Client: The target is a LarC family nickel insertion protein from Candidatus Micrarchaeota.

Target sequence: MIEECMLETNLDDISGEILGYTAERLLAEGAKDVCFIPIFAKKGRPGFMLQVICEKKDSRRLAAIIMEETGTLGVREVIFRKHIAKRKIKEVKTKFGKVRVKISETPGLNRVKPEYEDVRKISMKLKKPYREVYDEIVKSFQRQF

Starting binder sequence: GEIEEISLNLTREEAEELYAEMERMFRSMRPDDFDPNDPAYNLFINIYLALRRAVNSGYDVFEIRYIFYPDRLAR

Here is the predicted structure of the unmutated complex.
Amino acid sequence: MIEECMLETNLDDISGEILGYTAERLLAEGAKDVCFIPIFAKKGRPGFMLQVICEKKDSRRLAAIIMEETGTLGVREVIFRKHIAKRKIKEVKTKFGKVRVKISETPGLNRVKPEYEDVRKISMKLKKPYREVYDEIVKSFQRQF
Amino acid sequence: GEIEEISLNLTREEAEELYAEMERMFRSMRPDDFDPNDPAYNLFINIYLALRRAVNSGYDVFEIRYIFYPDRLAR
């Protein structure tokens, strides 16, 4: 499992000196990365979105520093988690014959992809567009599972 | 004051569903409703923005938090 933590807040009406010091302090306090992204708020007011990459264990302390140094009312935190999808290949009976189908299984989301070469051979043999053959194979899989 | 947080642990499917619902709510708001110092709007918009970041990230499972000082927000 791969995990990233991002802290984020929108800042306006803040001097470059405060932004620079805030970034320096955050890095000194263990942030992995600090950047400012130019933004235009509602009504076209210029500002910055502050983004900080850090470990989850540091996130609350770093968020407090952000609020203390910038005066922002709050800080958004997003922790991203990435599963490594299981990959397996199954043969599926279709009206075109048996076709190998690659299945990527993730909890709550399955993705199905027929093998290119199998689809290509059927498409050429039947003189049907690749996409039509592809779509029929996917439909046949969905009926069986 | 004390720091408080709102925390959500979401699968991608749950995040997409909640994001879609919050987007509909956001679209129903009138321009006069957009006050970042209004506590209800501040909480809503920051959860919405965190959720948007998560949904658009390409990752599968999320923890989303909004960390804030409630007494500063309630002013």

Consultant: All the structures and effects here are model predictions, and none has been checked by experiment.

Client: What does A50G/Y69N do to the binder?

Consultant: It is predicted to be harmful. Binder A50, in the second helix, rests against target R76, and the loop residue Y69 lies against target M67. Glycine and asparagine only graze those partners. Lost packing is a plausible cause, and glycine may also loosen the helix, but the two effects cannot be separated. The starting design stays.

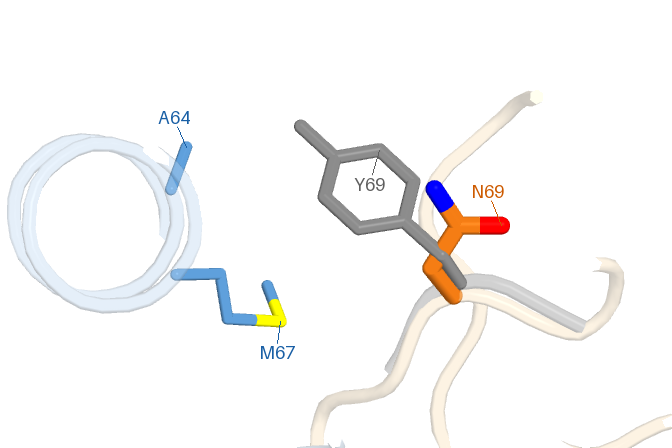
Y69N near target A64 and M67, with the old side chain in gray, the new one in orange and target residues in blue. In every panel, a dashed line is a polar contact in that particular model; some don't hold up in repeat predictions, and the text doesn't count them.

Client: What about Y66F, in the binder's second strand?

Consultant: That replacement is predicted to be helpful. Phenylalanine keeps the tyrosine's contacts with target G74, V75 and R76 and adds target L73, whose backbone also gains a hydrogen bond with that of binder Y69. Removing the hydroxyl may let the ring settle against this largely nonpolar patch. This becomes the best design so far.

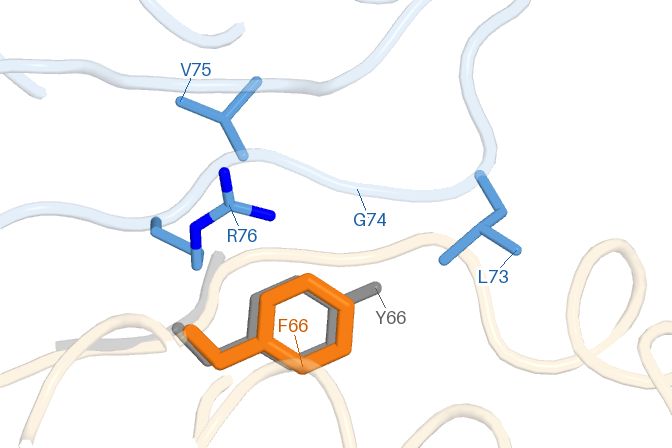
Y66F beside target L73, G74, V75 and R76.

Client: And adding V61E on the same strand?

Consultant: It is predicted to be helpful too. Glutamate preserves the valine's backbone hydrogen bonding with target R81 and adds a hydrogen bond to target H83. A polar group able to reach the histidine probably suits this spot, although other contacts shift as well, with binder F66 leaving target L73. The best design so far now carries Y66F/V61E.

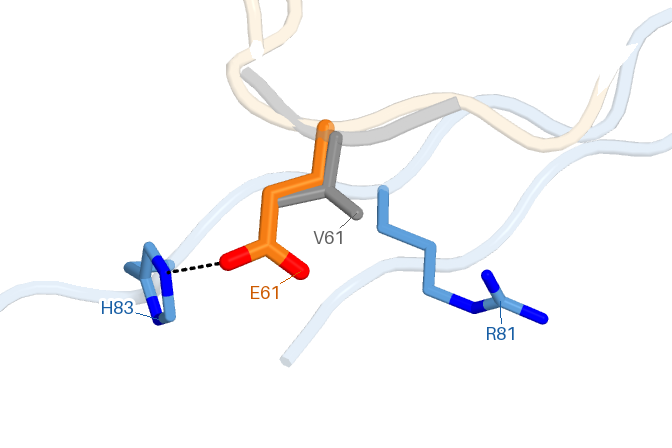
V61E with target R81 and H83.

Client: How does E63N fare?

Consultant: This is predicted to be very harmful, so it is dropped. Binder E63, on that same strand, forms salt bridges with target K56 and R81. Asparagine keeps the backbone pairing and packing with target I79 but loses the bridges, and binder R53 and I64 slip off target V78. Asparagine's poor fit in strands may compound the lost attraction.

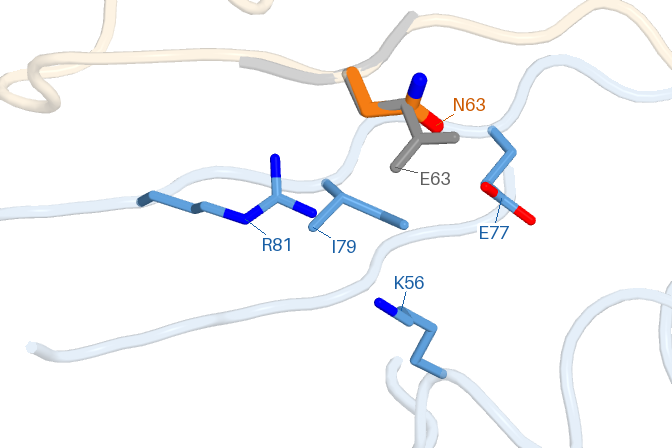
E63N among target K56, E77, I79 and R81.

Client: What happens with G58S, in the loop before that strand?

Consultant: It is predicted to be harmless. Binder G58 hydrogen-bonds through its backbone to target K82, and serine retains that bond while adding another to the same lysine. The addition brings no clear gain, perhaps because water competes for these groups. Glycine stays.

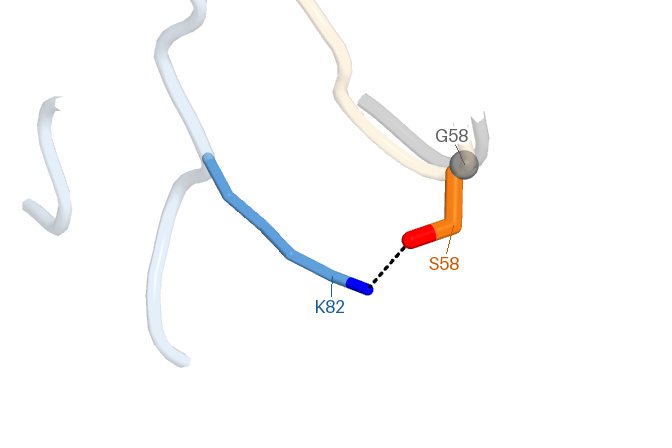
G58S next to target K82.

Client: And A50E?

Consultant: The variant is predicted to be very harmful, and no reliable binding arrangement emerges. Glutamate might seem a natural partner for target R76, but the alanine it replaces already sits against that arginine. I infer that there is too little room for a long, charged side chain, though there are no dependable new contacts to confirm it. Alanine stays.

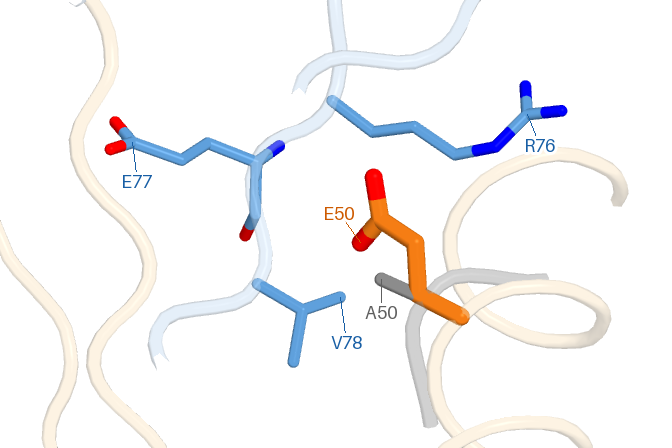
A50E, overlaid on the earlier design's pose, with target R76, E77 and V78.

Client: What does F34E do?

Consultant: This one is predicted to be harmless. The binder's loop residue F34 lies against target K42 and hydrogen-bonds to it through the backbone. Glutamate gives up the packing but keeps the bond, suggesting that the ring contributes little. With nothing gained, the replacement is not kept.

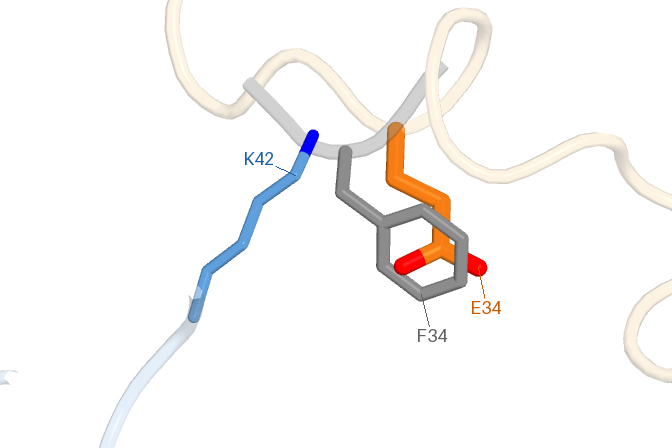
F34E beside target K42.

Client: How about N46D/E63R?

Consultant: Together they are predicted to be very harmful, leaving no trustworthy model of the complex. Binder N46, in the second helix, had packed against and hydrogen-bonded to target R76, while E63 had paired with target K56 and R81. An arginine facing those positive residues is a reasonable suspect, but aspartate could contribute too. Neither is kept.

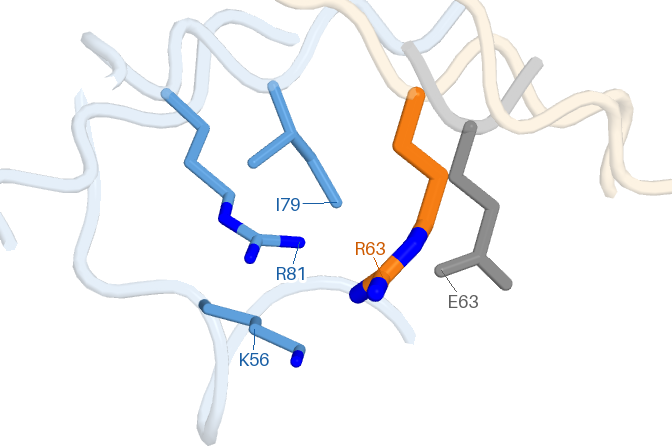
E63R with target K56, I79 and R81.

Client: What about S57D, just after the binder's second helix?

Consultant: It is predicted to be very harmful, and the binder's placement becomes uncertain. Serine rests against target F80. Aspartate would put a negative charge beside that aromatic ring, where shedding water is probably costly, although the new contacts are unknown. Serine stays.

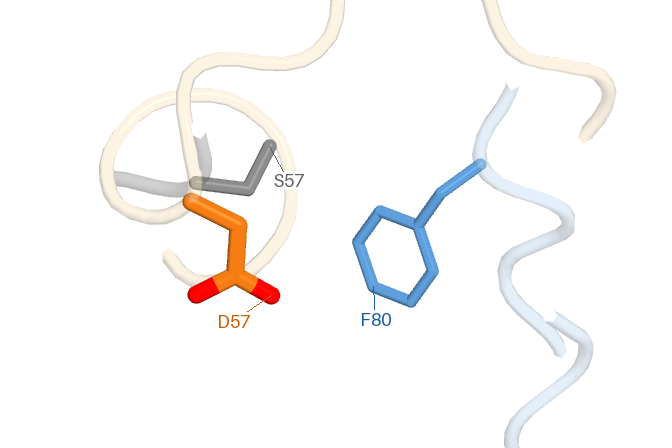
S57D, overlaid on the earlier design's pose, beside target F80.

Client: What comes of N9E/I67W?

Consultant: The pair is predicted to be helpful. In the binder's second strand, tryptophan keeps the isoleucine's packing on target A63 and backbone pairing with target V75, while adding packing on target R60 and a hydrogen bond to target E77. Its broad ring and NH group suit such mixed surroundings. In the first strand, N9 only brushes target R81, and E9 has no lasting contact. Tryptophan is thus the likelier contributor, though it is not isolated. Both join Y66F/V61E in the best design so far.

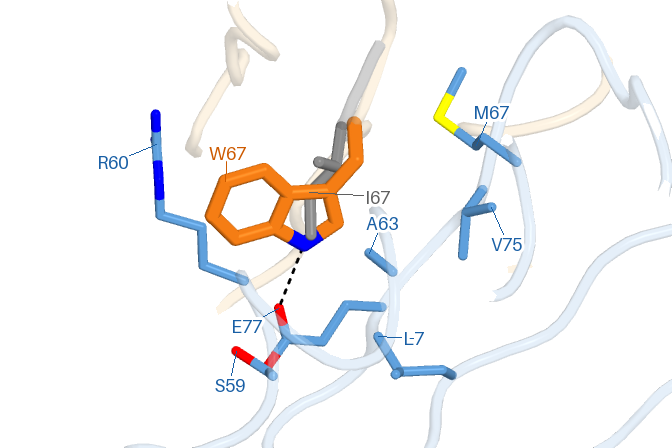
I67W among target L7, S59, R60, A63, M67, V75 and E77.

Client: How does E63L compare with that?

Consultant: It is predicted to be very harmful. Leucine retains the backbone pairing with target I79 and lies against both I79 and target R81, but loses the salt bridges to target K56 and R81. Binder Y59 also leaves target E4 and R81. Binder E9 picks up a salt bridge to that arginine, apparently without compensating. Glutamate stays.

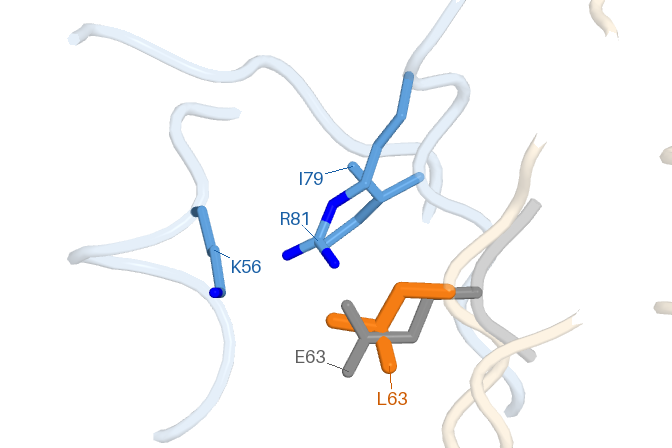
E63L facing target K56, I79 and R81.

Client: And E63V?

Consultant: Valine is predicted to be harmless. It also loses both salt bridges, keeping just the backbone pairing and packing with target I79, so lost charge alone cannot explain the asparagine and leucine results. Valine's strong preference for strands may compensate, but the contacts do not settle this. It offers no improvement and is not kept.

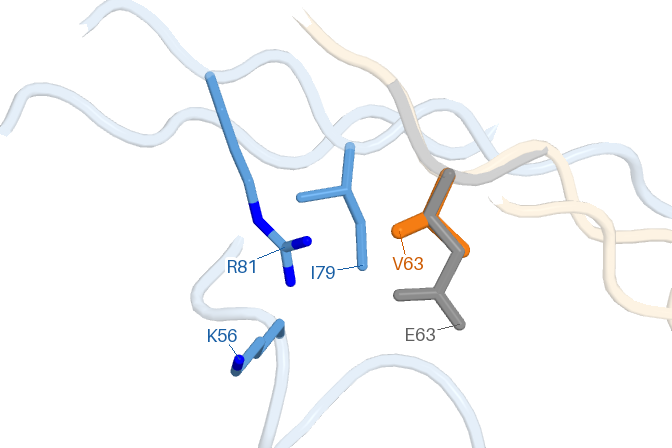
E63V facing target K56, I79 and R81.

Client: What does F68W do, toward the end of that strand?

Consultant: The replacement is predicted to be harmful. Phenylalanine only skims target M67 and L73, and tryptophan does little more, also brushing target G74. Elsewhere, contacts are traded, with binder I3 leaving target A63 and binder F26 leaving target K42. The extra bulk may shift the binder without earning close packing of its own. Phenylalanine stays.

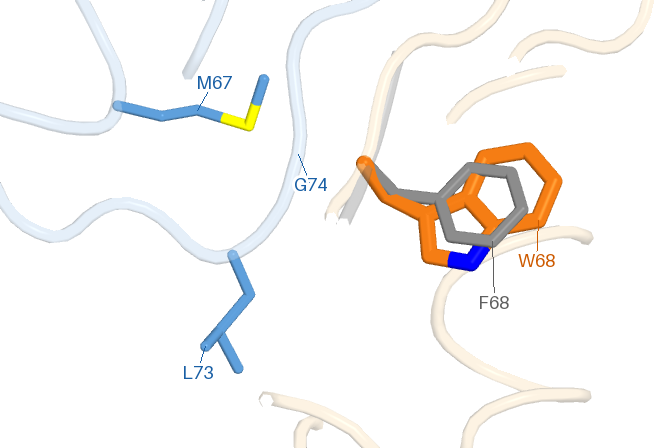
F68W near target M67, L73 and G74.

Client: What about G58D/Y59A in the binder's loop?

Consultant: That combination is predicted to be harmless. Aspartate exchanges glycine's backbone hydrogen bond with target K82 for packing and a salt bridge. Alanine keeps contact with target F80 but gives up the tyrosine's reach to target E4, R81 and K82. A gain may offset a loss, or both may matter little. Neither is carried forward.

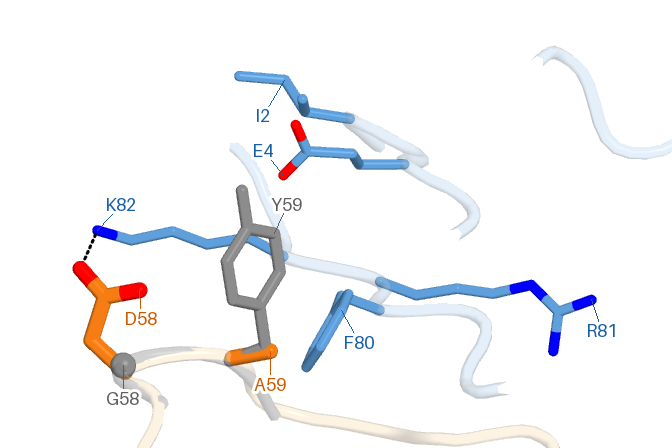
G58D/Y59A with target I2, E4, F80, R81 and K82.

Client: And F68L/L73Q?

Consultant: These are predicted to be harmful together. Leucine at binder position 68 stays as loosely engaged with target M67 and L73 as phenylalanine was. Binder L73, in the third helix, packs against the target's own L73, and glutamine trades that for a hydrogen bond to its backbone. Losing the nonpolar contact may be the cost, though F68L could share responsibility. Both are dropped.

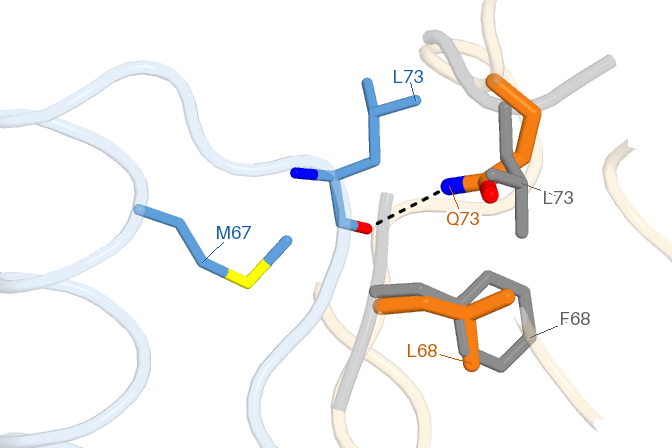
F68L/L73Q near target M67 and L73.

Client: How does F62L/E63R fare?

Consultant: It is predicted to be very harmful. In the binder's second strand, leucine loses the phenylalanine's packing on target F80, and binder R53 comes off that ring too. Arginine keeps the backbone pairing with target I79 and finds a salt bridge to target E3, but sits close to the positive target K56 and R81. Repulsion and lost packing could both contribute, and neither replacement is kept.

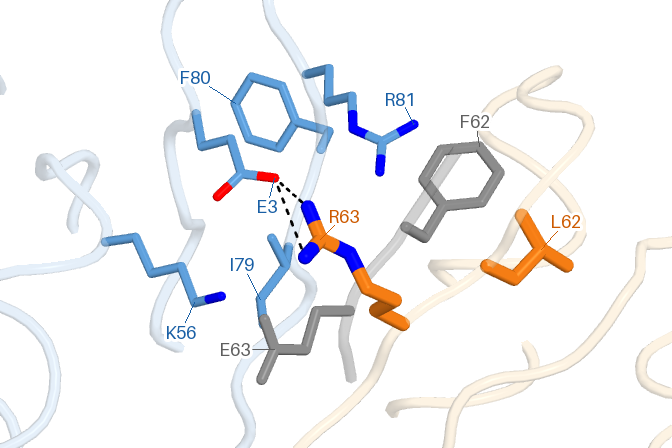
F62L/E63R with target E3, K56, I79, F80 and R81.

Client: What about N46G/A54N, both in the binder's second helix?

Consultant: This variant is predicted to be very harmful, with no dependable bound structure. Glycine removes the side chain that hydrogen-bonds to and packs against target R76. Asparagine adds polar bulk where alanine only just reaches target V78 and F80. Both could also weaken the helix, so the cause remains open, and both are dropped.

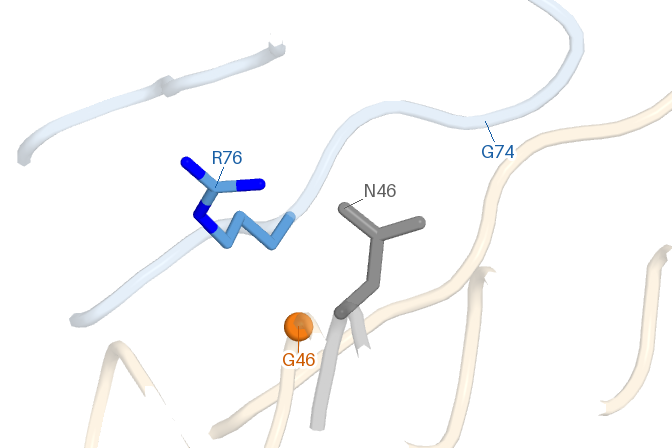
N46G, overlaid on the earlier design's pose, with target G74 and R76.

Client: Which design comes out best overall?

Consultant: The one carrying N9E/V61E/Y66F/I67W. It is predicted to be a large improvement on the start, with a confidently modelled interface.

Final binder sequence: GEIEEISLELTREEAEELYAEMERMFRSMRPDDFDPNDPAYNLFINIYLALRRAVNSGYDEFEIRFWFYPDRLAR

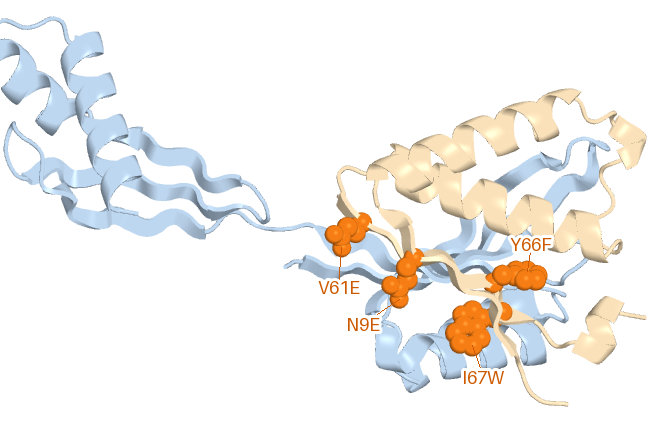
The final complex, with the target in pale blue, the binder in pale orange and side chains that differ from the start as orange spheres.

Client: So what does this target want from a binder?

Consultant: The predictions favor a strand that pairs, through binder positions 61, 63, 65 and 67, with the backbone of target R81, I79, E77 and V75. Along it, they favor glutamate at 61 to reach target H83, glutamate at 63 between target K56 and R81, and phenylalanine over tyrosine at 66. Tryptophan at 67 appears well suited to target R60, A63 and E77, though it arrives together with N9E. Valine is tolerated at 63, whereas asparagine, leucine and the combinations containing arginine are strongly disfavored.

Beside the strand, binder N46, L49 and A50 surround target R76, binder R53 pairs with target E8, and binder R53, S57 and F62 cover target F80. The predictions favor keeping these, especially the small, uncharged side chains at 50 and 57, where acidic replacements are very harmful. They also lean toward retaining binder Y69 and L73 against target M67 and L73, and avoiding tryptophan at 68. Binder positions 34 and 58 look more forgiving, but extra polar contacts from 58 to target K82 bring no predicted gain.